Nanobody variants against a bacterial zeta toxin domain protein

An arginine projects from a helix of the target, a bacterial zeta toxin domain-containing protein, beside a patch of leucines and alanines. Every structure and outcome here is computed, not measured.

Target sequence: MPARAPKPRHPTVVVIAGPNGAGKSTAAPYLLKDALGILEFVNADQIAVGLSAYAPETVAFEAGRVMLQRLRTLASARVSFAFESTLASRSFALFLARCKAHGYQVHIYYVALPSAELAAQRVALRVKLGGHNIPPDDIARRFQRSLHNLFVLYLPLADRWRVLDNASGTLTSIASGTAHRTYIEDRDKWLNLQRLGQ

Starting nanobody: QVQLQESGGGLVQPGGSLRLSCAASGSDIIFGIMGWYRQPPGKQREWVATILTDGSTDYADSVKGRFAISRDNAKNTVYLQMNDLKPEDTAVYYCNAFRGAERSWGQGTQVTVSS

Predicted structure:
């Protein structure tokens, strides 16, 4: 029989967020290096690759369902974990709120780009290198929706957050804070992101 | 230094209704998450319902379809409409709000559903 679990620390969910083409997966190891105790990183694209051998035309839908089920399992086990999302969907907000209701800390790292056009260029380059393609109209729509939801819905949920610029391929901080305190390091970039998310 | 004050608890027969209110004071910022918890006699406190800044709601399975959470941001107030009350809904009900990492609790209001 295992010993009784140690006294609970506040388990943490870390969201690595940003529009398509922002470089979330490349940034994640650097962003998570101080998050000791993260045992699991959930990525819908990796789940879709695991499913593609049988039904490629339905893979994205099944990957999303499997991702949500995995996240719920991790949360019920009170494991610290991270996941990647554009946050273009509002559905993760209620998931994160339920995590907080059960004692989780919520941390958000948002990897930003200065325009939907750069996001589309980054996705096009990734496709040339064998990556996943996303239609250009979907990229632009998700870009705006991701920023809108970040400001209106997700930042108020976060215990800690940081927004970083990745336009150059080197992460630089734009702003950070909590739900009620914002520290702005680059005001022009911050105002641009707020405008783009309108 | 947010202060939360619940009201609206009481004694009700099974099948009856109550509306709980929770007024928040001491802050001019909108809370990202407001909600309700309950502690049944002899049991641990359990989550009941959550409401976000955009009006999105979530419920524990045991109350879904019977309870409705709402908020009035202008009054800094959250409500819990409880319909079709059952003896197992008997508990002390606590209002809860998050302000960043800081969680605030009310003092609780007793709801008793007695046949």

Numbering is sequential along each chain, not by an antibody scheme. That arginine, target Arg98, initially forms a salt bridge with binder Asp58 and packs against binder Trp47. The nanobody's CDR2 covers target Arg90, Ala93 and Leu94, while CDR3 reaches Lys100, Asp159 and His180. Replacements are always in the binder, and each variant is built on and compared with the incumbent, the best design so far.

Variant 1. Gly32 to Ile in CDR1 and Arg99 to Ser in CDR3 give a large predicted loss. Gly32 has no steady contact, whereas Arg99 packs against target His180, which serine may be too short to reach. The variant has no reliable pose, and either replacement could be responsible.

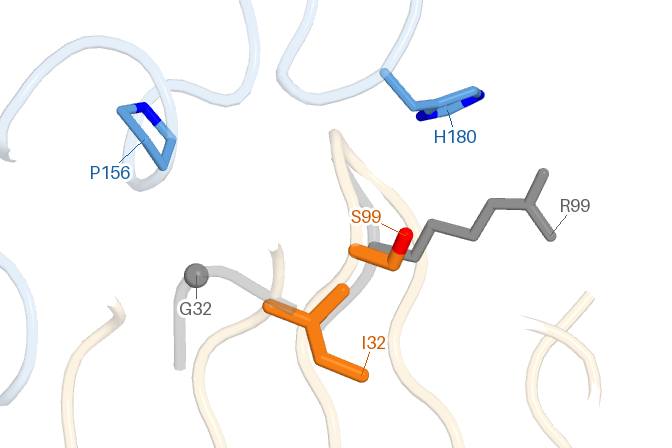
Gly32 to Ile and Arg99 to Ser on the incumbent's pose near Pro156 and His180, with old side chains gray, new ones orange and target residues blue. Throughout, dashed lines are the polar contacts of just the one model drawn; the discussion ignores those that don't recur across predictions.

Variant 2. With Thr50 to His and Asp58 to Lys in CDR2, predicted affinity decreases sharply. Thr50 only grazes target Ala97, but Asp58 pairs with target Arg98. Lysine would turn that attraction into repulsion, a plausible reason why no convincing pose emerges, although the bulkier histidine may contribute.

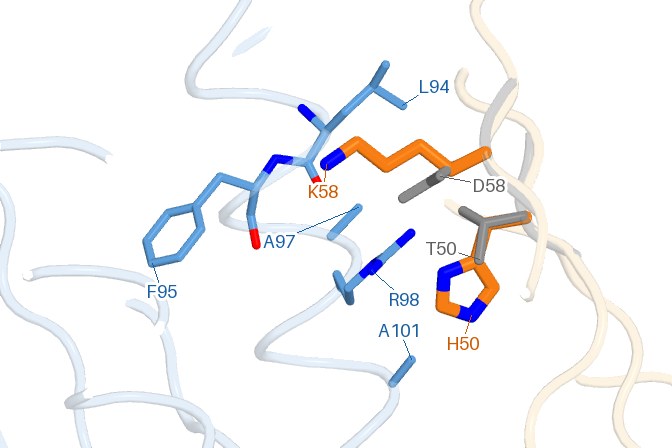
Thr50 to His and Asp58 to Lys on the incumbent's pose near target Ala97 and Arg98.

Variant 3. Phe98 to Arg in CDR3 leaves predicted affinity about level. Phenylalanine packs against target Lys100. In a shifted pose, arginine packs on target Pro156 and hydrogen-bonds to its backbone, but brings positive charge close to Lys100. Gains and losses elsewhere appear to cancel, and the incumbent stays.

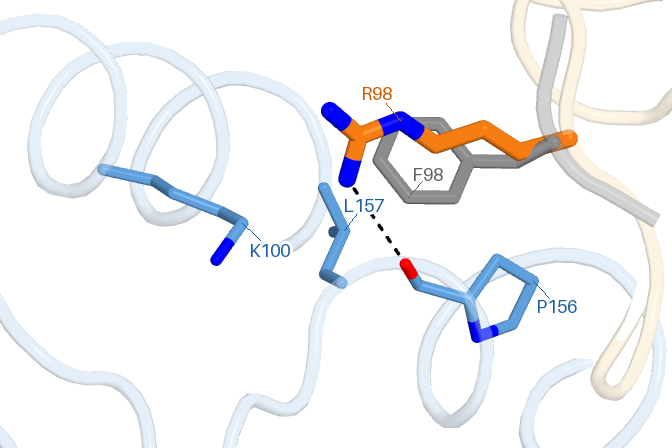
Phe98 to Arg near target Lys100, Pro156 and Leu157, with the old binder laid onto the new pose.

Variant 4. Asp54 to Met in CDR2, with Gly100 to Tyr and Arg103 to Glu in CDR3, makes a far poorer predicted binder. Methionine cannot keep Asp54's salt bridge to target Arg90, and glutamate cannot donate Arg103's hydrogen bond to the target Lys100 backbone. Tyrosine adds bulk where glycine skims the target. No dependable pose remains to separate these effects.

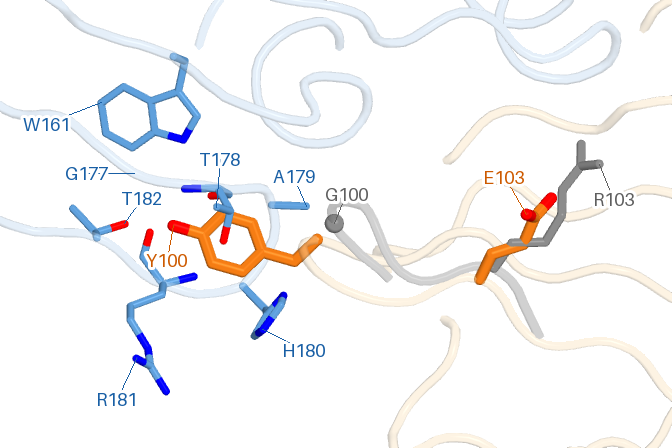
Gly100 to Tyr and Arg103 to Glu on the incumbent's pose near target Ala179, His180 and Arg181.

Variant 5. Arg99 to Ile alone makes the modelled interaction much weaker, with no credible pose. Arginine's packing on target His180 seems too modest to explain so much. Its length or charge may also support the placement of CDR3.

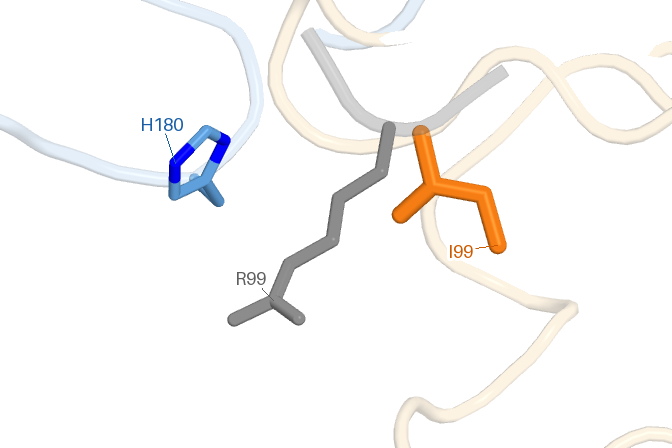
Arg99 to Ile on the incumbent's pose beside target His180.

Variant 6. Under Ser56 to Val and Asp58 to Trp in CDR2, the modelled interface deteriorates severely. Ser56 lies against target Leu94, and Asp58 neutralizes target Arg98. This pair also removes that salt bridge and leaves the pose unresolved, suggesting that the acid matters, though valine's part is unknown.

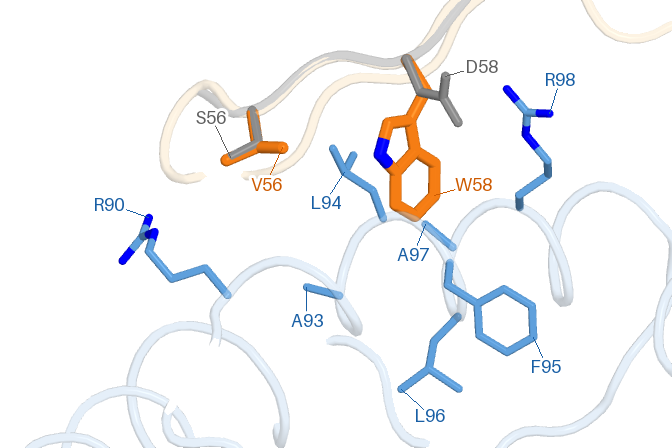
Ser56 to Val and Asp58 to Trp on the incumbent's pose near target Leu94 and Arg98.

Variant 7. Glu102 to Leu in CDR3 brings a predicted gain. Glutamate has no steady contact, and leucine only brushes target Ala179. Elsewhere, binder Phe98 adds packing on target Leu157, although binder Lys64 nears the like charge of target Arg98. The benefit may therefore be indirect, through better seating of the loop. This variant becomes the incumbent.

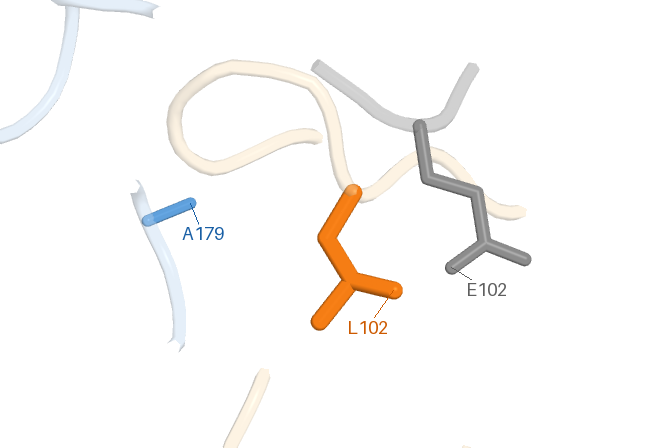
Glu102 to Leu beside target Ala179.

Variant 8. Ile29 to Tyr and Phe31 to Pro in CDR1, with Phe98 to Arg, decrease predicted affinity. Neither CDR1 position holds a steady contact before or after. Arginine hydrogen-bonds to the target Lys100 backbone, but sits near that lysine's charge and gives up phenylalanine's packing on Leu157. That trade is a likely cost, though it is not isolated here.

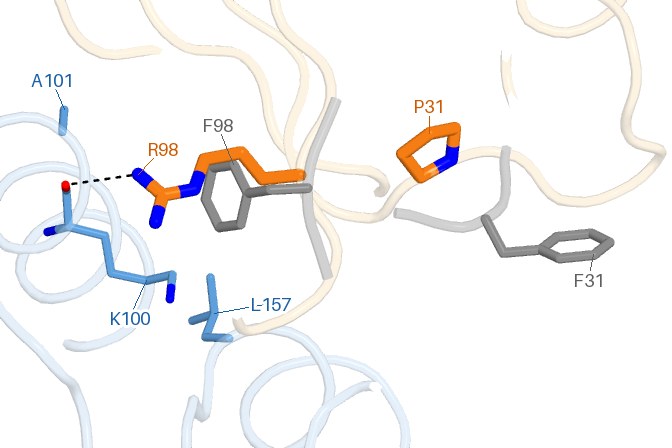
Phe98 to Arg and Phe31 to Pro, with target Lys100, Ala101 and Leu157.

Variant 9. Phe31 to Pro and Ile33 to Thr in CDR1, with Ala101 to Ser in CDR3, improve the modelled interface. The contacts do not explain why. Position 31 stays clear of the target, threonine trades isoleucine's packing on target Pro156 and Leu157 for a faint touch on Leu157, and serine keeps alanine's backbone hydrogen bond to target Asp159. All three carry forward in the new incumbent.

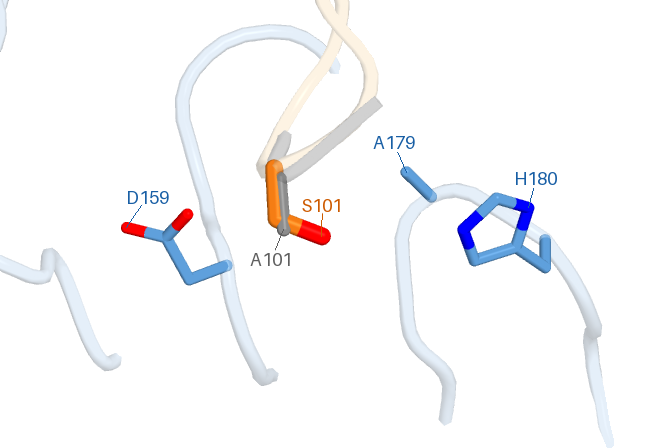
Ala101 to Ser near target Asp159, Ala179 and His180.

Variant 10. Gly32 to Pro leaves the modelled interaction essentially unchanged. Neither residue makes a steady target contact. CDR1 apparently tolerates the more rigid backbone, but the replacement is not kept.

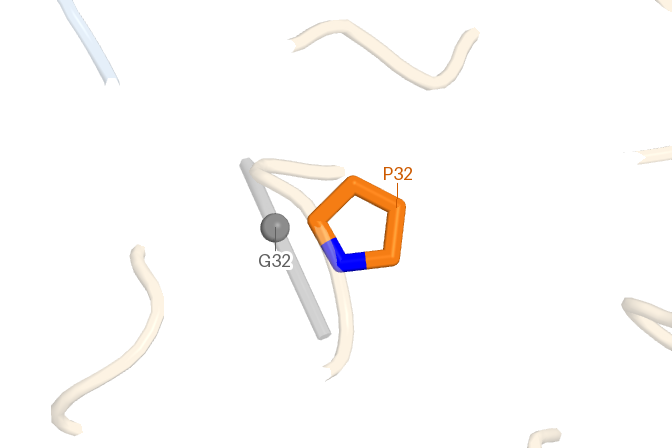
Gly32 to Pro, with no target residue close enough to be drawn.

Variant 11. Phe98 to Arg, alone on the present incumbent, gives a predicted loss. Arginine packs on target Lys100 and bonds to its backbone, but the Leu157 contact disappears, as does binder Arg103's bond to that same backbone. The neutral result in variant 3 may reflect that phenylalanine had no Leu157 packing to lose there.

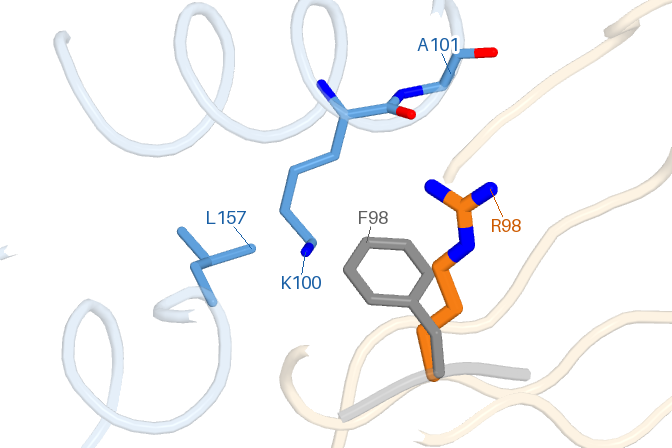
Phe98 to Arg near target Lys100, Ala101 and Leu157.

Variant 12. Thr57 to Arg in CDR2 and Gly100 to Gln make a poorer predicted binder. Position 57 just grazes target Leu94 either way. Glycine's backbone hydrogen-bonds to target Lys100 and Pro156, whereas glutamine packs on His180 instead. The pose shifts, and despite some new packing, binder Ser101 loses target Asp159 and binder Leu102 loses His180. A side chain at position 100 may prevent the loop's close approach.

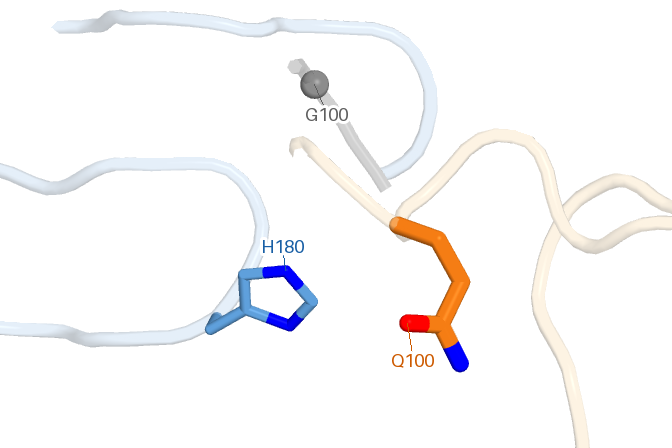
Gly100 to Gln beside target His180, with the old binder laid onto the new pose.

Variant 13. With Asp54 to Glu and Ser56 to Asp, predicted affinity holds roughly steady. Glutamate keeps the salt bridge to target Arg90 and the packing on Leu153, and also reaches Val152 and His148. Asp56 stays against target Leu94 and adds another bridge to Arg90. The extra polar contacts may only repay the cost of shedding water, and the incumbent stands.

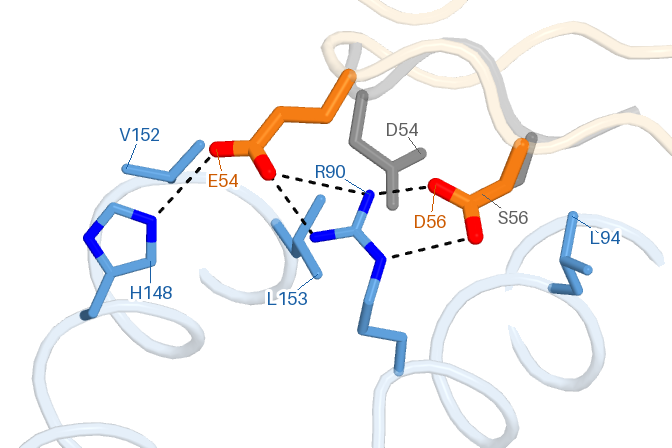
Asp54 to Glu and Ser56 to Asp among target Arg90, Leu94, His148, Val152 and Leu153.

Variant 14. Gly32 to Pro, Phe98 to Arg and Arg99 to Trp produce a large predicted loss, with no trustworthy pose. In the incumbent, Phe98 packs on target Lys100 and Leu157, and Arg99 on Pro156. Separately, the proline is neutral and Arg98 in the binder causes a smaller loss, so replacing Arg99 probably adds to the damage.

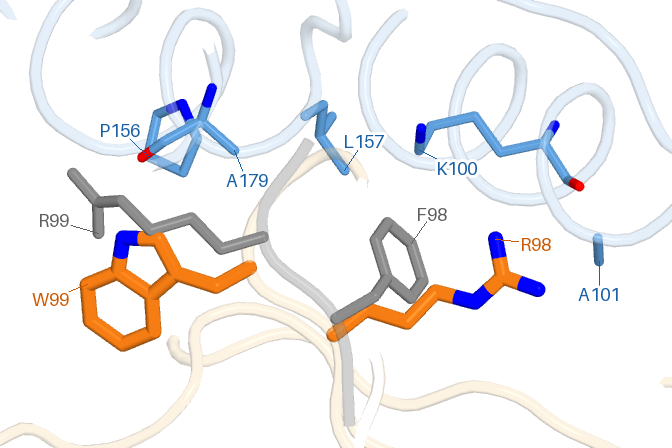
Phe98 to Arg and Arg99 to Trp near target Lys100, Pro156 and Leu157.

Variant 15. Leu52 to Val and Tyr59 to Trp in CDR2 weaken the modelled interaction. The shorter valine keeps target Leu94 but loses Ala93, while tryptophan preserves the backbone hydrogen bond to target Arg98. CDR3 also loses contacts with target Asp159 and His180. Poorer filling of the hydrophobic patch is one possible cause.

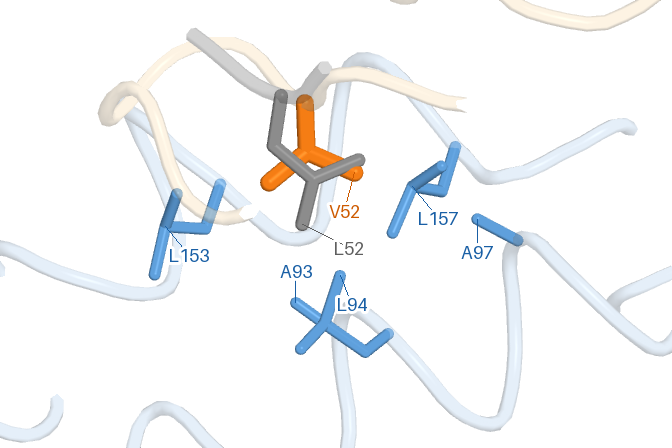
Leu52 to Val near target Ala93, Leu94 and Ala97.

Variant 16. Asp54 to Tyr decreases predicted affinity. The ring packs on target Arg90 and Leu153, but the salt bridge is gone, along with binder Thr53's hydrogen bond to the target Val152 backbone. Since glutamate is tolerated in variant 13, negative charge seems to matter more here than exact shape.

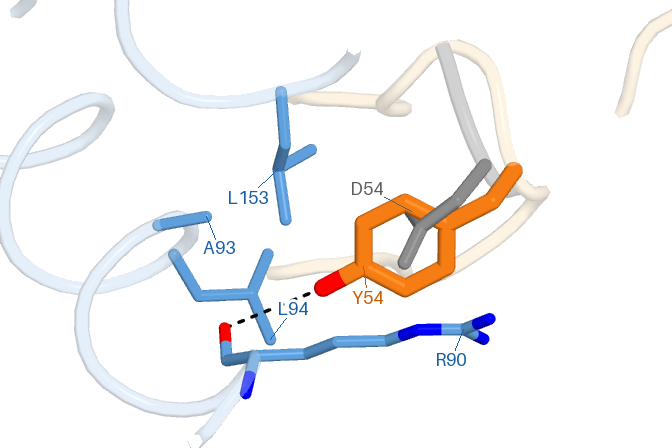
Asp54 to Tyr near target Arg90 and Leu153.

Variant 17. Gly32 to Pro with Thr53 to Ile in CDR2 makes a better predicted binder. Proline now packs on target Pro156, where glycine has no steady contact. Isoleucine exchanges threonine's hydrogen bond to the target Val152 backbone for light nonpolar contact with Val152 and Leu153. Because proline alone is neutral, the gain seems to need isoleucine, by itself or in partnership. Both are kept.

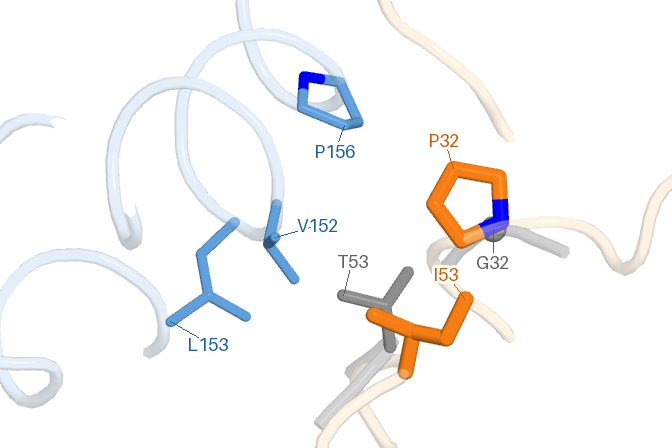
Thr53 to Ile and Gly32 to Pro near target Val152, Leu153 and Pro156.

Variant 17 is the best design overall, a far better predicted binder than the start, with a confidently modelled interface. It carries Pro31, Pro32, Thr33, Ile53, Ser101 and Leu102.

Final nanobody: QVQLQESGGGLVQPGGSLRLSCAASGSDIIPPTMGWYRQPPGKQREWVATILIDGSTDYADSVKGRFAISRDNAKNTVYLQMNDLKPEDTAVYYCNAFRGSLRSWGQGTQVTVSS

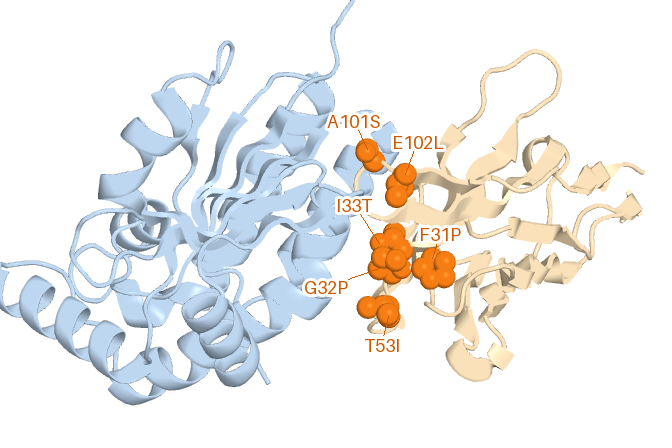
The final complex, with the target pale blue, the binder pale orange and side chains that differ from the start as orange spheres.

Against this target, the predictions favor acids at binder positions 54 and 58, facing target Arg90 and Arg98, with nonpolar packing around them. Binder Leu52 covers target Ala93 and Leu94, Phe98 meets Lys100 and Leu157, and Pro32, in the presence of Ile53, meets Pro156. Framework Trp47, never varied, lies against target Arg98, Ala101 and His102.

In CDR3, they favor keeping Arg99, along with Gly100 for close backbone hydrogen bonding. Binder Leu102 rests on target His180, Ser101 bonds through its backbone to Asp159, and Arg103 bonds to the Lys100 backbone. The changes to avoid are removing either acid, replacing Arg99 and substituting arginine for Phe98. Bulk at position 100 and a shorter residue at 52 also look unfavorable, though both are tested only alongside other replacements.